# Reading a nanobody interface, one substitution at a time

The target was a bacterial PilT protein domain protein: MRVLIDTHALIWFCEGNPSLSATARAAMEDAANERCVSHASAWEVAIKLSLGKLQIQGGYQMLFPGVLDANGFALLPPSVAHYQALIPLPRHHGDPFDRLIIAQAQVEGLTIVTCDTAFAAYGVPLLW

The starting nanobody, numbered sequentially along its chain: EVQLVESGGGLVQPGGSLTLSCAASGFTVSDYSMAWYRQAPGKKRELVAAILVLGILYYMDSVKGRFTISRDNAKNSVYLQMNSLRAEDTAVYYCARVNLFRLDDASWGQGTLVTVSS

Structure prediction before any mutation:
Amino acid sequence: MRVLIDTHALIWFCEGNPSLSATARAAMEDAANERCVSHASAWEVAIKLSLGKLQIQGGYQMLFPGVLDANGFALLPPSVAHYQALIPLPRHHGDPFDRLIIAQAQVEGLTIVTCDTAFAAYGVPLLW
Amino acid sequence: EVQLVESGGGLVQPGGSLTLSCAASGFTVSDYSMAWYRQAPGKKRELVAAILVLGILYYMDSVKGRFTISRDNAKNSVYLQMNSLRAEDTAVYYCARVNLFRLDDASWGQGTLVTVSS
Repeated sequence: MRVLIDTHALIWFCEGNPSLSATARAAMEDAANERCVSHASAWEVAIKLSLGKLQIQGGYQMLFPGVLDANGFALLPPSVAHYQALIPLPRHHGDPFDRLIIAQAQVEGLTIVTCDTAFAAYGVPLLW
Repeated sequence: EVQLVESGGGLVQPGGSLTLSCAASGFTVSDYSMAWYRQAPGKKRELVAAILVLGILYYMDSVKGRFTISRDNAKNSVYLQMNSLRAEDTAVYYCARVNLFRLDDASWGQGTLVTVSS
């Protein structure tokens, strides 16, 4: 299966946090799956570090791209097609990072790994 | 009491190999993120490799493909296999129990010296 991992799921996965569901963890651990992380998540983490709202041992590069590269997670850059899909996106969800993730999943045909039930309103496949 | 005891350091020729060991007590290594740091003289301590709670791996760019971190949960130990060693790998290597997202939450070993010299 092909999955797009949201920012919280990625952080919980790295922490070993029990808030990550067993289903989400299994999908993220399965090397047969295509496992993507959005540049939107990379950008959100960079902002949180800059504001002092998040800290990471080894700094930003530990996570992006360090952990992703070492464990076979692909970093998904935005494209013009992703931005075009974002424009008509309904306003069920206000977070600009999440809205880009949703648009990317629609264009690329990815299942989103997320616990945020607000994503369901967009009709993209979800996994949790 | 949390204790981390490194061993396996020494003098090695360029291109050689060493295995560092870290014996942990006072906690279970599989419940925490574990890391190897190194500090060369006059330099800041830098993160070399990590193995996270779920077995997720990290390596700094300069050691990718040469170093392998692993853990043995039965022996409550963490290892760093170092191959194709270079002069710039010369440093004191430290085993650490870390919290990936909380910088002030780390426990350190005493360090083991690795010298790469012809």

All structures and effects described here are model-based predictions, not experimental measurements.

## CDR2, CDR3 and their target partners

Predicted binding after the nanobody substitution L57M was far worse than that of the starting design, which remained the current lead. L57, in CDR2, had made a backbone hydrogen bond to target N71, and the mutant could not be placed reliably on the target. Methionine offers the same backbone, so that contact did not explain the loss.

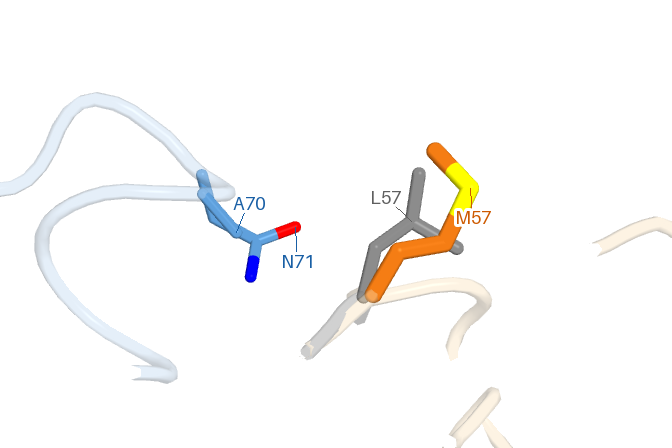
L57M overlaid on the earlier pose near target A70 and N71, with the old side chain gray, the new one orange and target residues blue. Each close-up shows one of several predicted models, with close polar atoms joined by dashes; the text counts only contacts that most of the models share.

The next mutant carried F101S, and the computed verdict was strongly destabilizing for binding. In CDR3, F101 had nestled against target I11, C14, E15 and I56. With serine, no dependable binding arrangement emerged, probably because a small polar group could not replace the ring's broad hydrophobic surface.

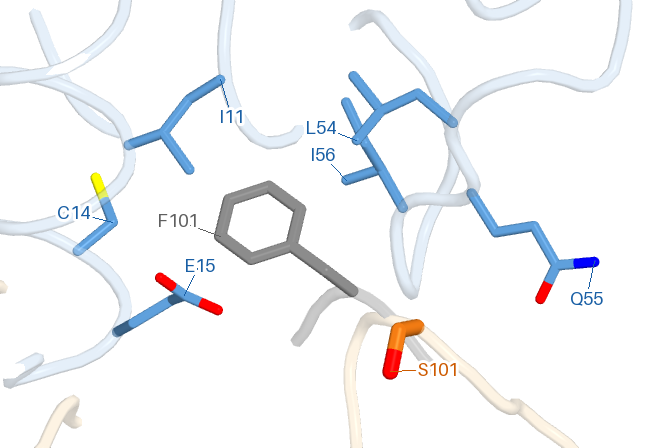
F101S overlaid on the earlier pose, with target I11, C14, E15 and I56.

For this nanobody, Y58F was predicted to be binding-neutral. The CDR2 ring still lay against target M62 and G66 but no longer V67, while nanobody L103 gained contact with target I56. The hydroxyl seemed dispensable, though the lead kept its tyrosine.

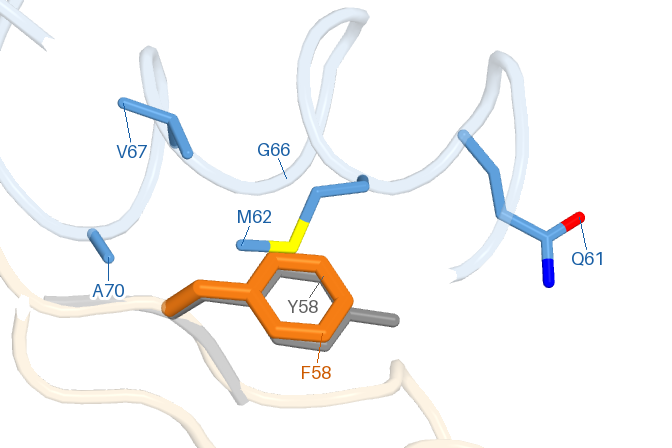
Y58F beside target M62, G66 and V67.

## CDR3 around target Q57 and C14

Modelled binding after L103V was worse than that of the current lead. Valine touched target I56 as well as leucine's partners, Q55 and Q57, but the backbone hydrogen bond to Q55 disappeared. Nanobody R102 also lost its backbone bond to target Q57, and nanobody I56 its contact with target N71. Branching close to the backbone may have shifted the loop.

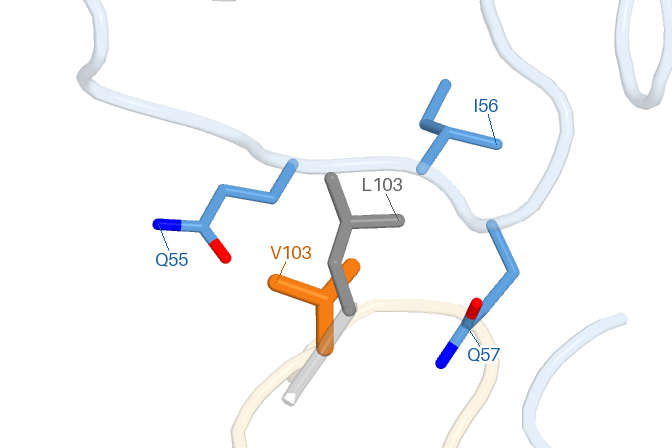
L103V beside target Q55, I56 and Q57.

With L100M, the predicted verdict was stabilizing for binding, and this mutant became the current lead. Methionine kept the backbone-to-backbone hydrogen bond with target Q57 and the contact with target M62, while trading packing against C14 for packing against Q57. Its flexible, unbranched chain may have followed this surface more easily.

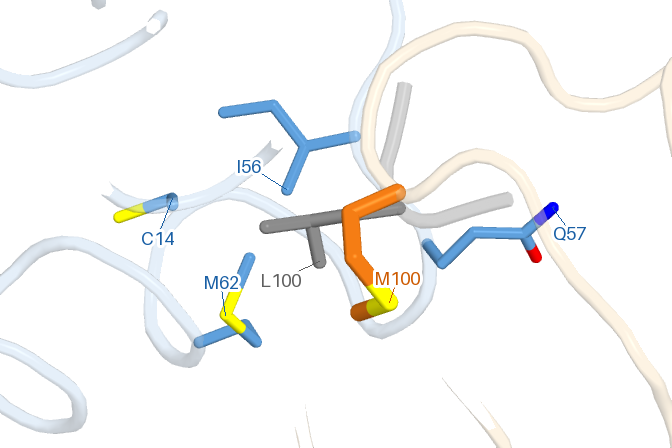
L100M among target C14, Q57 and M62.

F101T was predicted to hinder binding severely. Removing the ring that had met target I11, C14, E15 and I56 again left no trustworthy complex. Like serine, threonine was probably too small and polar for the site.

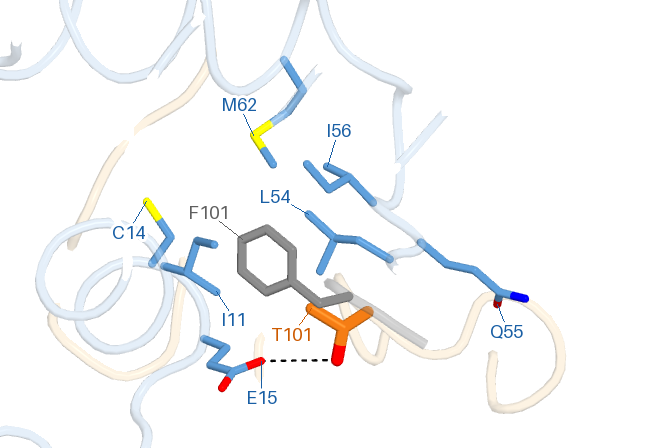
F101T facing target I11, C14, E15 and I56.

Computed binding after A106I was better than that of the current lead, so it was carried forward with L100M. Alanine had made no consistent target contact, and isoleucine only grazed target Q57. The extra reach may have helped, but so light a touch did not fully explain the gain.

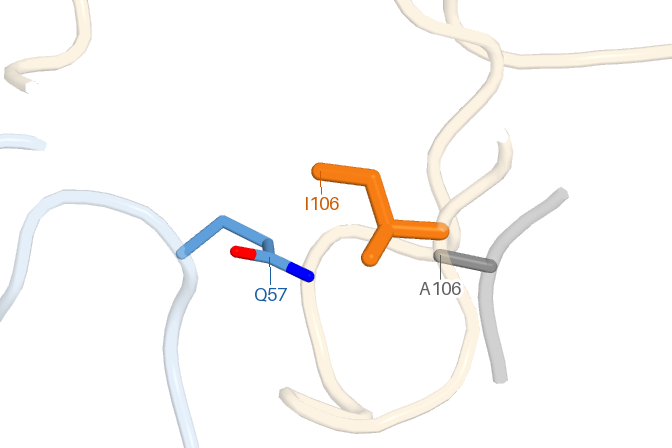
A106I near target Q57.

## The three loops, from target F13 to N71

The nanobody substitution I56Y was judged strongly destabilizing for predicted binding. Isoleucine, in CDR2, had rested on target F13 and V67, and tyrosine added N71 and F73. Elsewhere, however, nanobody L54 left target G16, nanobody K64 lost its salt bridge to target D69, and nanobody L103 lost its backbone bond to target Q55. The bulky ring apparently made its new contacts at the expense of the wider fit.

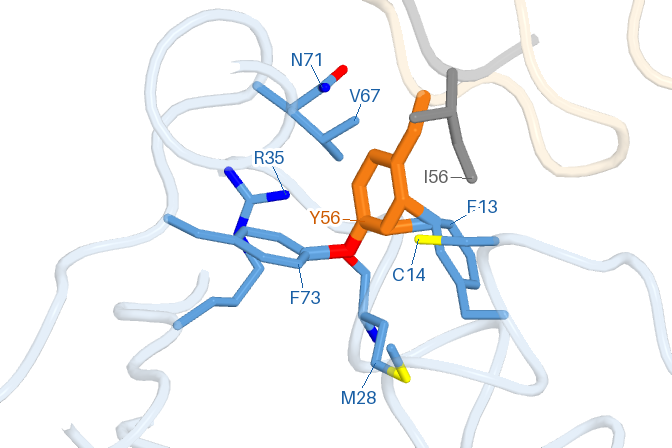
Nanobody I56Y among target F13, V67, N71 and F73.

F101L hindered modelled binding badly. Of the ring's target partners, leucine retained only E15. Nanobody I56 gained contact with target C14, while framework L47 lost target G58. Hydrophobicity alone seemed insufficient here without phenylalanine's size and flat shape.

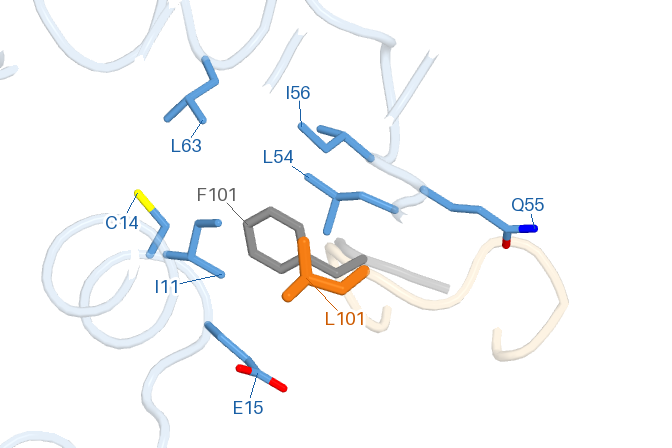
F101L facing target I11, C14, E15 and I56.

Predicted binding after S33W was far worse than that of the current lead. This CDR1 serine had just brushed target C14, and with tryptophan the nanobody's placement became uncertain. A lightly contacting residue does not necessarily have free space around it.

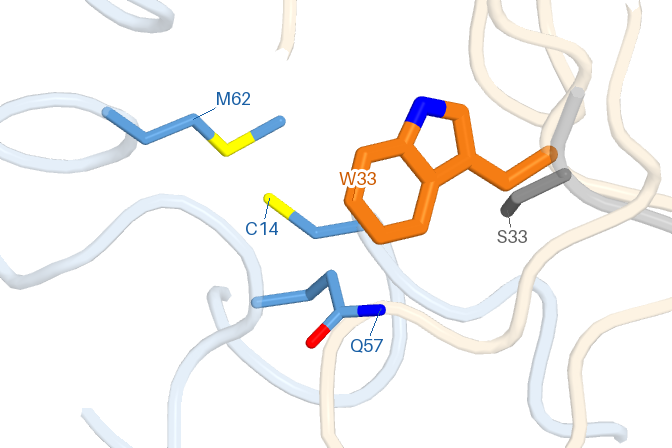
S33W near target C14, Q57 and M62.

For R102I, the computed verdict was destabilizing for binding. Both arginine and isoleucine made a backbone hydrogen bond from CDR3 to target Q57, so the contacts left the decline unexplained.

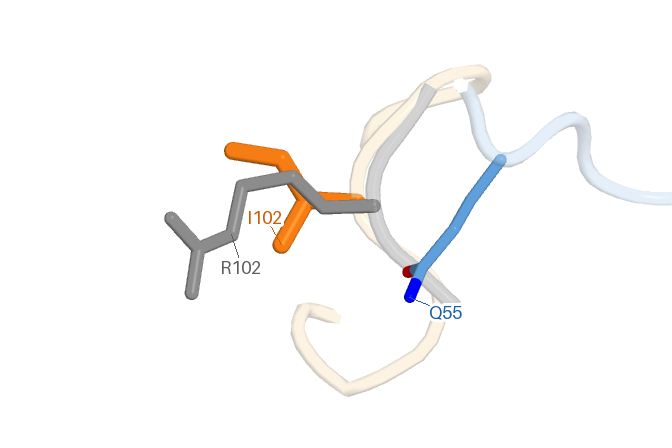
R102I near target Q55.

S33Y was expected to hinder binding greatly. Serine's faint contact with target C14 gave way to a complex that could not be modelled with confidence. Together with the tryptophan result, this suggested too little room for a large ring.

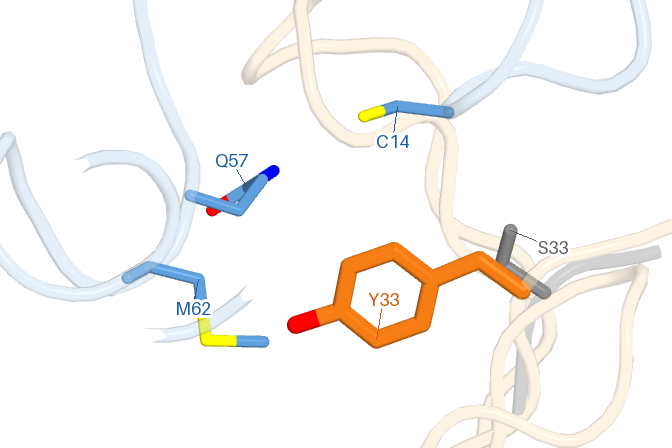
S33Y near target C14, Q57 and M62.

After Y58H, modelled binding fell far below that of the current lead. Tyrosine had covered target M62 and G66, whereas histidine yielded no reliable bound structure. Since phenylalanine had been tolerated, the likely problem was histidine's smaller, more polar ring.

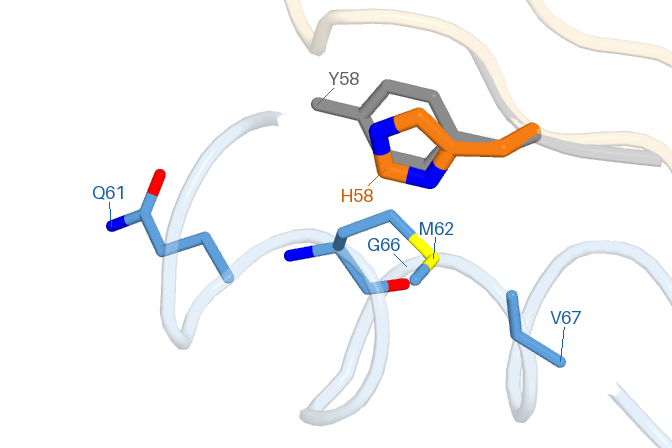
Y58H overlaid on the earlier pose, with target M62, G66 and V67.

## The surface around target C14

The next mutant carried nanobody I56V, predicted to stabilize binding, and it became the current lead. Valine met the same target residues as isoleucine, F13 and V67, so the contacts alone did not account for the gain. Given the tyrosine result, a smaller hydrophobic group may simply have fitted a tight space better.

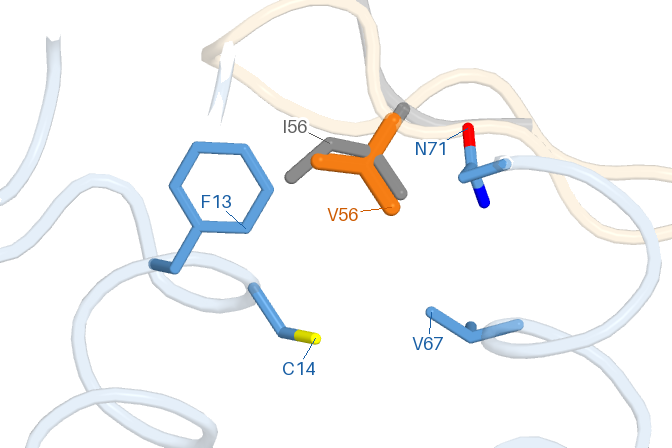
Nanobody I56V among target F13, C14 and V67.

V53P was binding-neutral in the predictions and was not kept. Valine had touched target G16, and proline touched both E15 and G16. This part of CDR2 seemed to tolerate proline's rigidity without benefiting from the added contact.

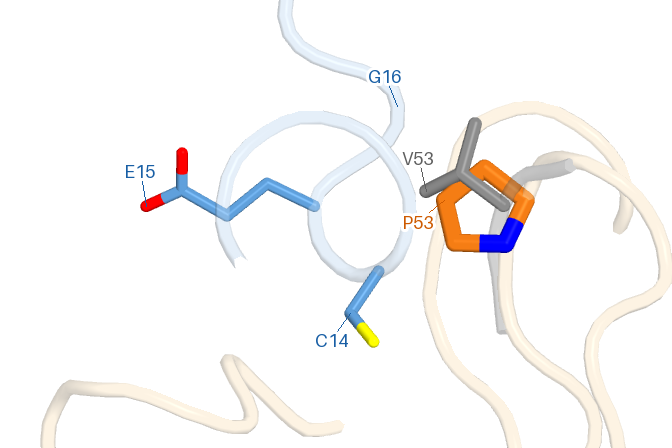
V53P beside target E15 and G16.

Computed binding after M100Y was far worse than that of the current lead. Methionine had lain against target Q57 and M62 while its backbone bonded to that of Q57. Tyrosine produced no convincing complex, suggesting that a space suited to leucine or methionine could not accept a broad, rigid ring.

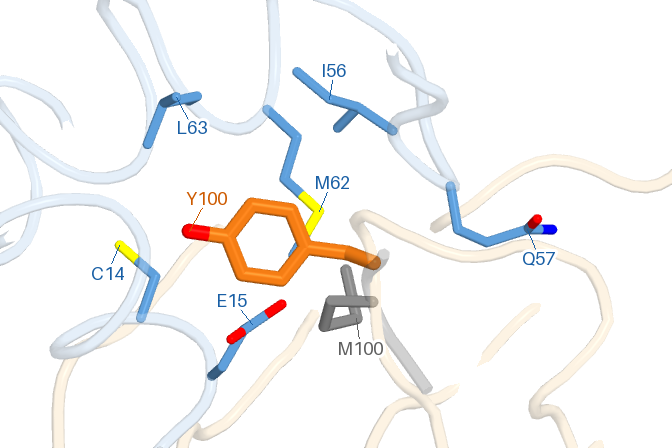
M100Y among target C14, Q57 and M62.

For L52M, the modelled verdict was stabilizing for binding, and the substitution joined the current lead. Methionine preserved leucine's contact with target C14, and nanobody V56 now reached C14 too. The more flexible chain may have let CDR2 settle closer to the helix.

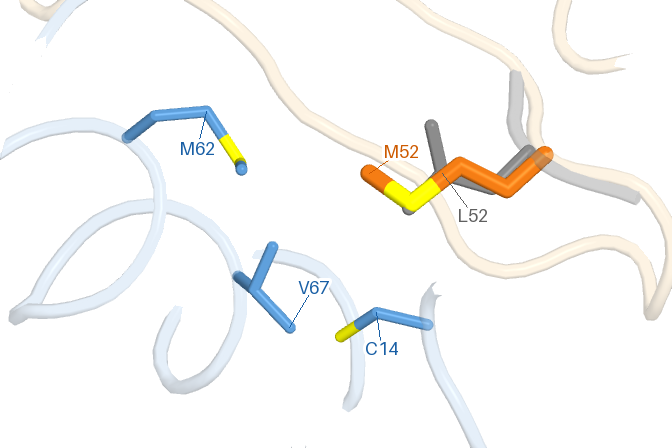
L52M near target C14, M62 and V67.

Nanobody L54T was predicted to hinder binding. Leucine had spanned target F13, G16 and R25. Threonine kept F13 and R25 and added a hydrogen bond to the F13 backbone, but lost G16, while nanobody V56 lost target C14. The new bond apparently did not repay the missing packing.

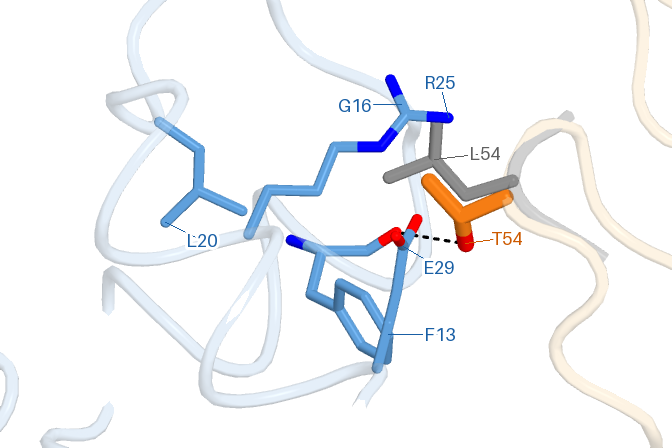
Nanobody L54T beside target F13, G16 and R25.

## The whole interface

The best design combined L52M, I56V, L100M and A106I. Its predicted binding was far better than that of the starting nanobody, and its interface was modelled with confidence.

Its sequence was: EVQLVESGGGLVQPGGSLTLSCAASGFTVSDYSMAWYRQAPGKKRELVAAIMVLGVLYYMDSVKGRFTISRDNAKNSVYLQMNSLRAEDTAVYYCARVNMFRLDDISWGQGTLVTVSS

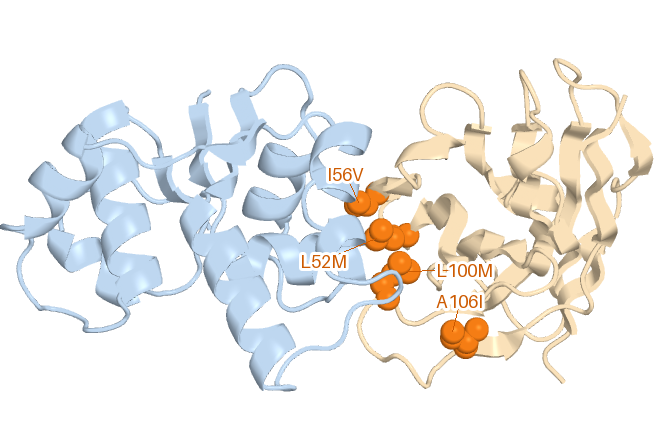
The final complex, with the target pale blue, the nanobody pale orange and side chains that differ from the start as orange spheres.

The predictions favored closely fitted hydrophobic side chains. Phenylalanine at nanobody position 101 covered target I11, C14, E15, I56 and M62, and no tested replacement came close. Position 58 suited tyrosine or phenylalanine over target M62 and G66. Flexible methionine was preferred at 52, against target C14, and at 100, against target Q57 and M62. Around target F13, leucine suited position 54 and compact valine position 56, while isoleucine at 106 rested on target Q57.

The favored design also preserved a polar network. Target Q57 hydrogen-bonded to framework Y37 and through backbone bonds to nanobody N99, M100 and R102. Further backbone bonds joined nanobody L103 to target Q55 and nanobody L57 to target N71, and framework K64 formed a salt bridge with target D69.

The predictions argued against large rings at nanobody positions 33, 56 and 100, smaller residues at 101, histidine at 58 and threonine at 54. They also favored leaving L57, R102 and L103 alone, and avoiding new local contacts that came at the cost of established ones elsewhere.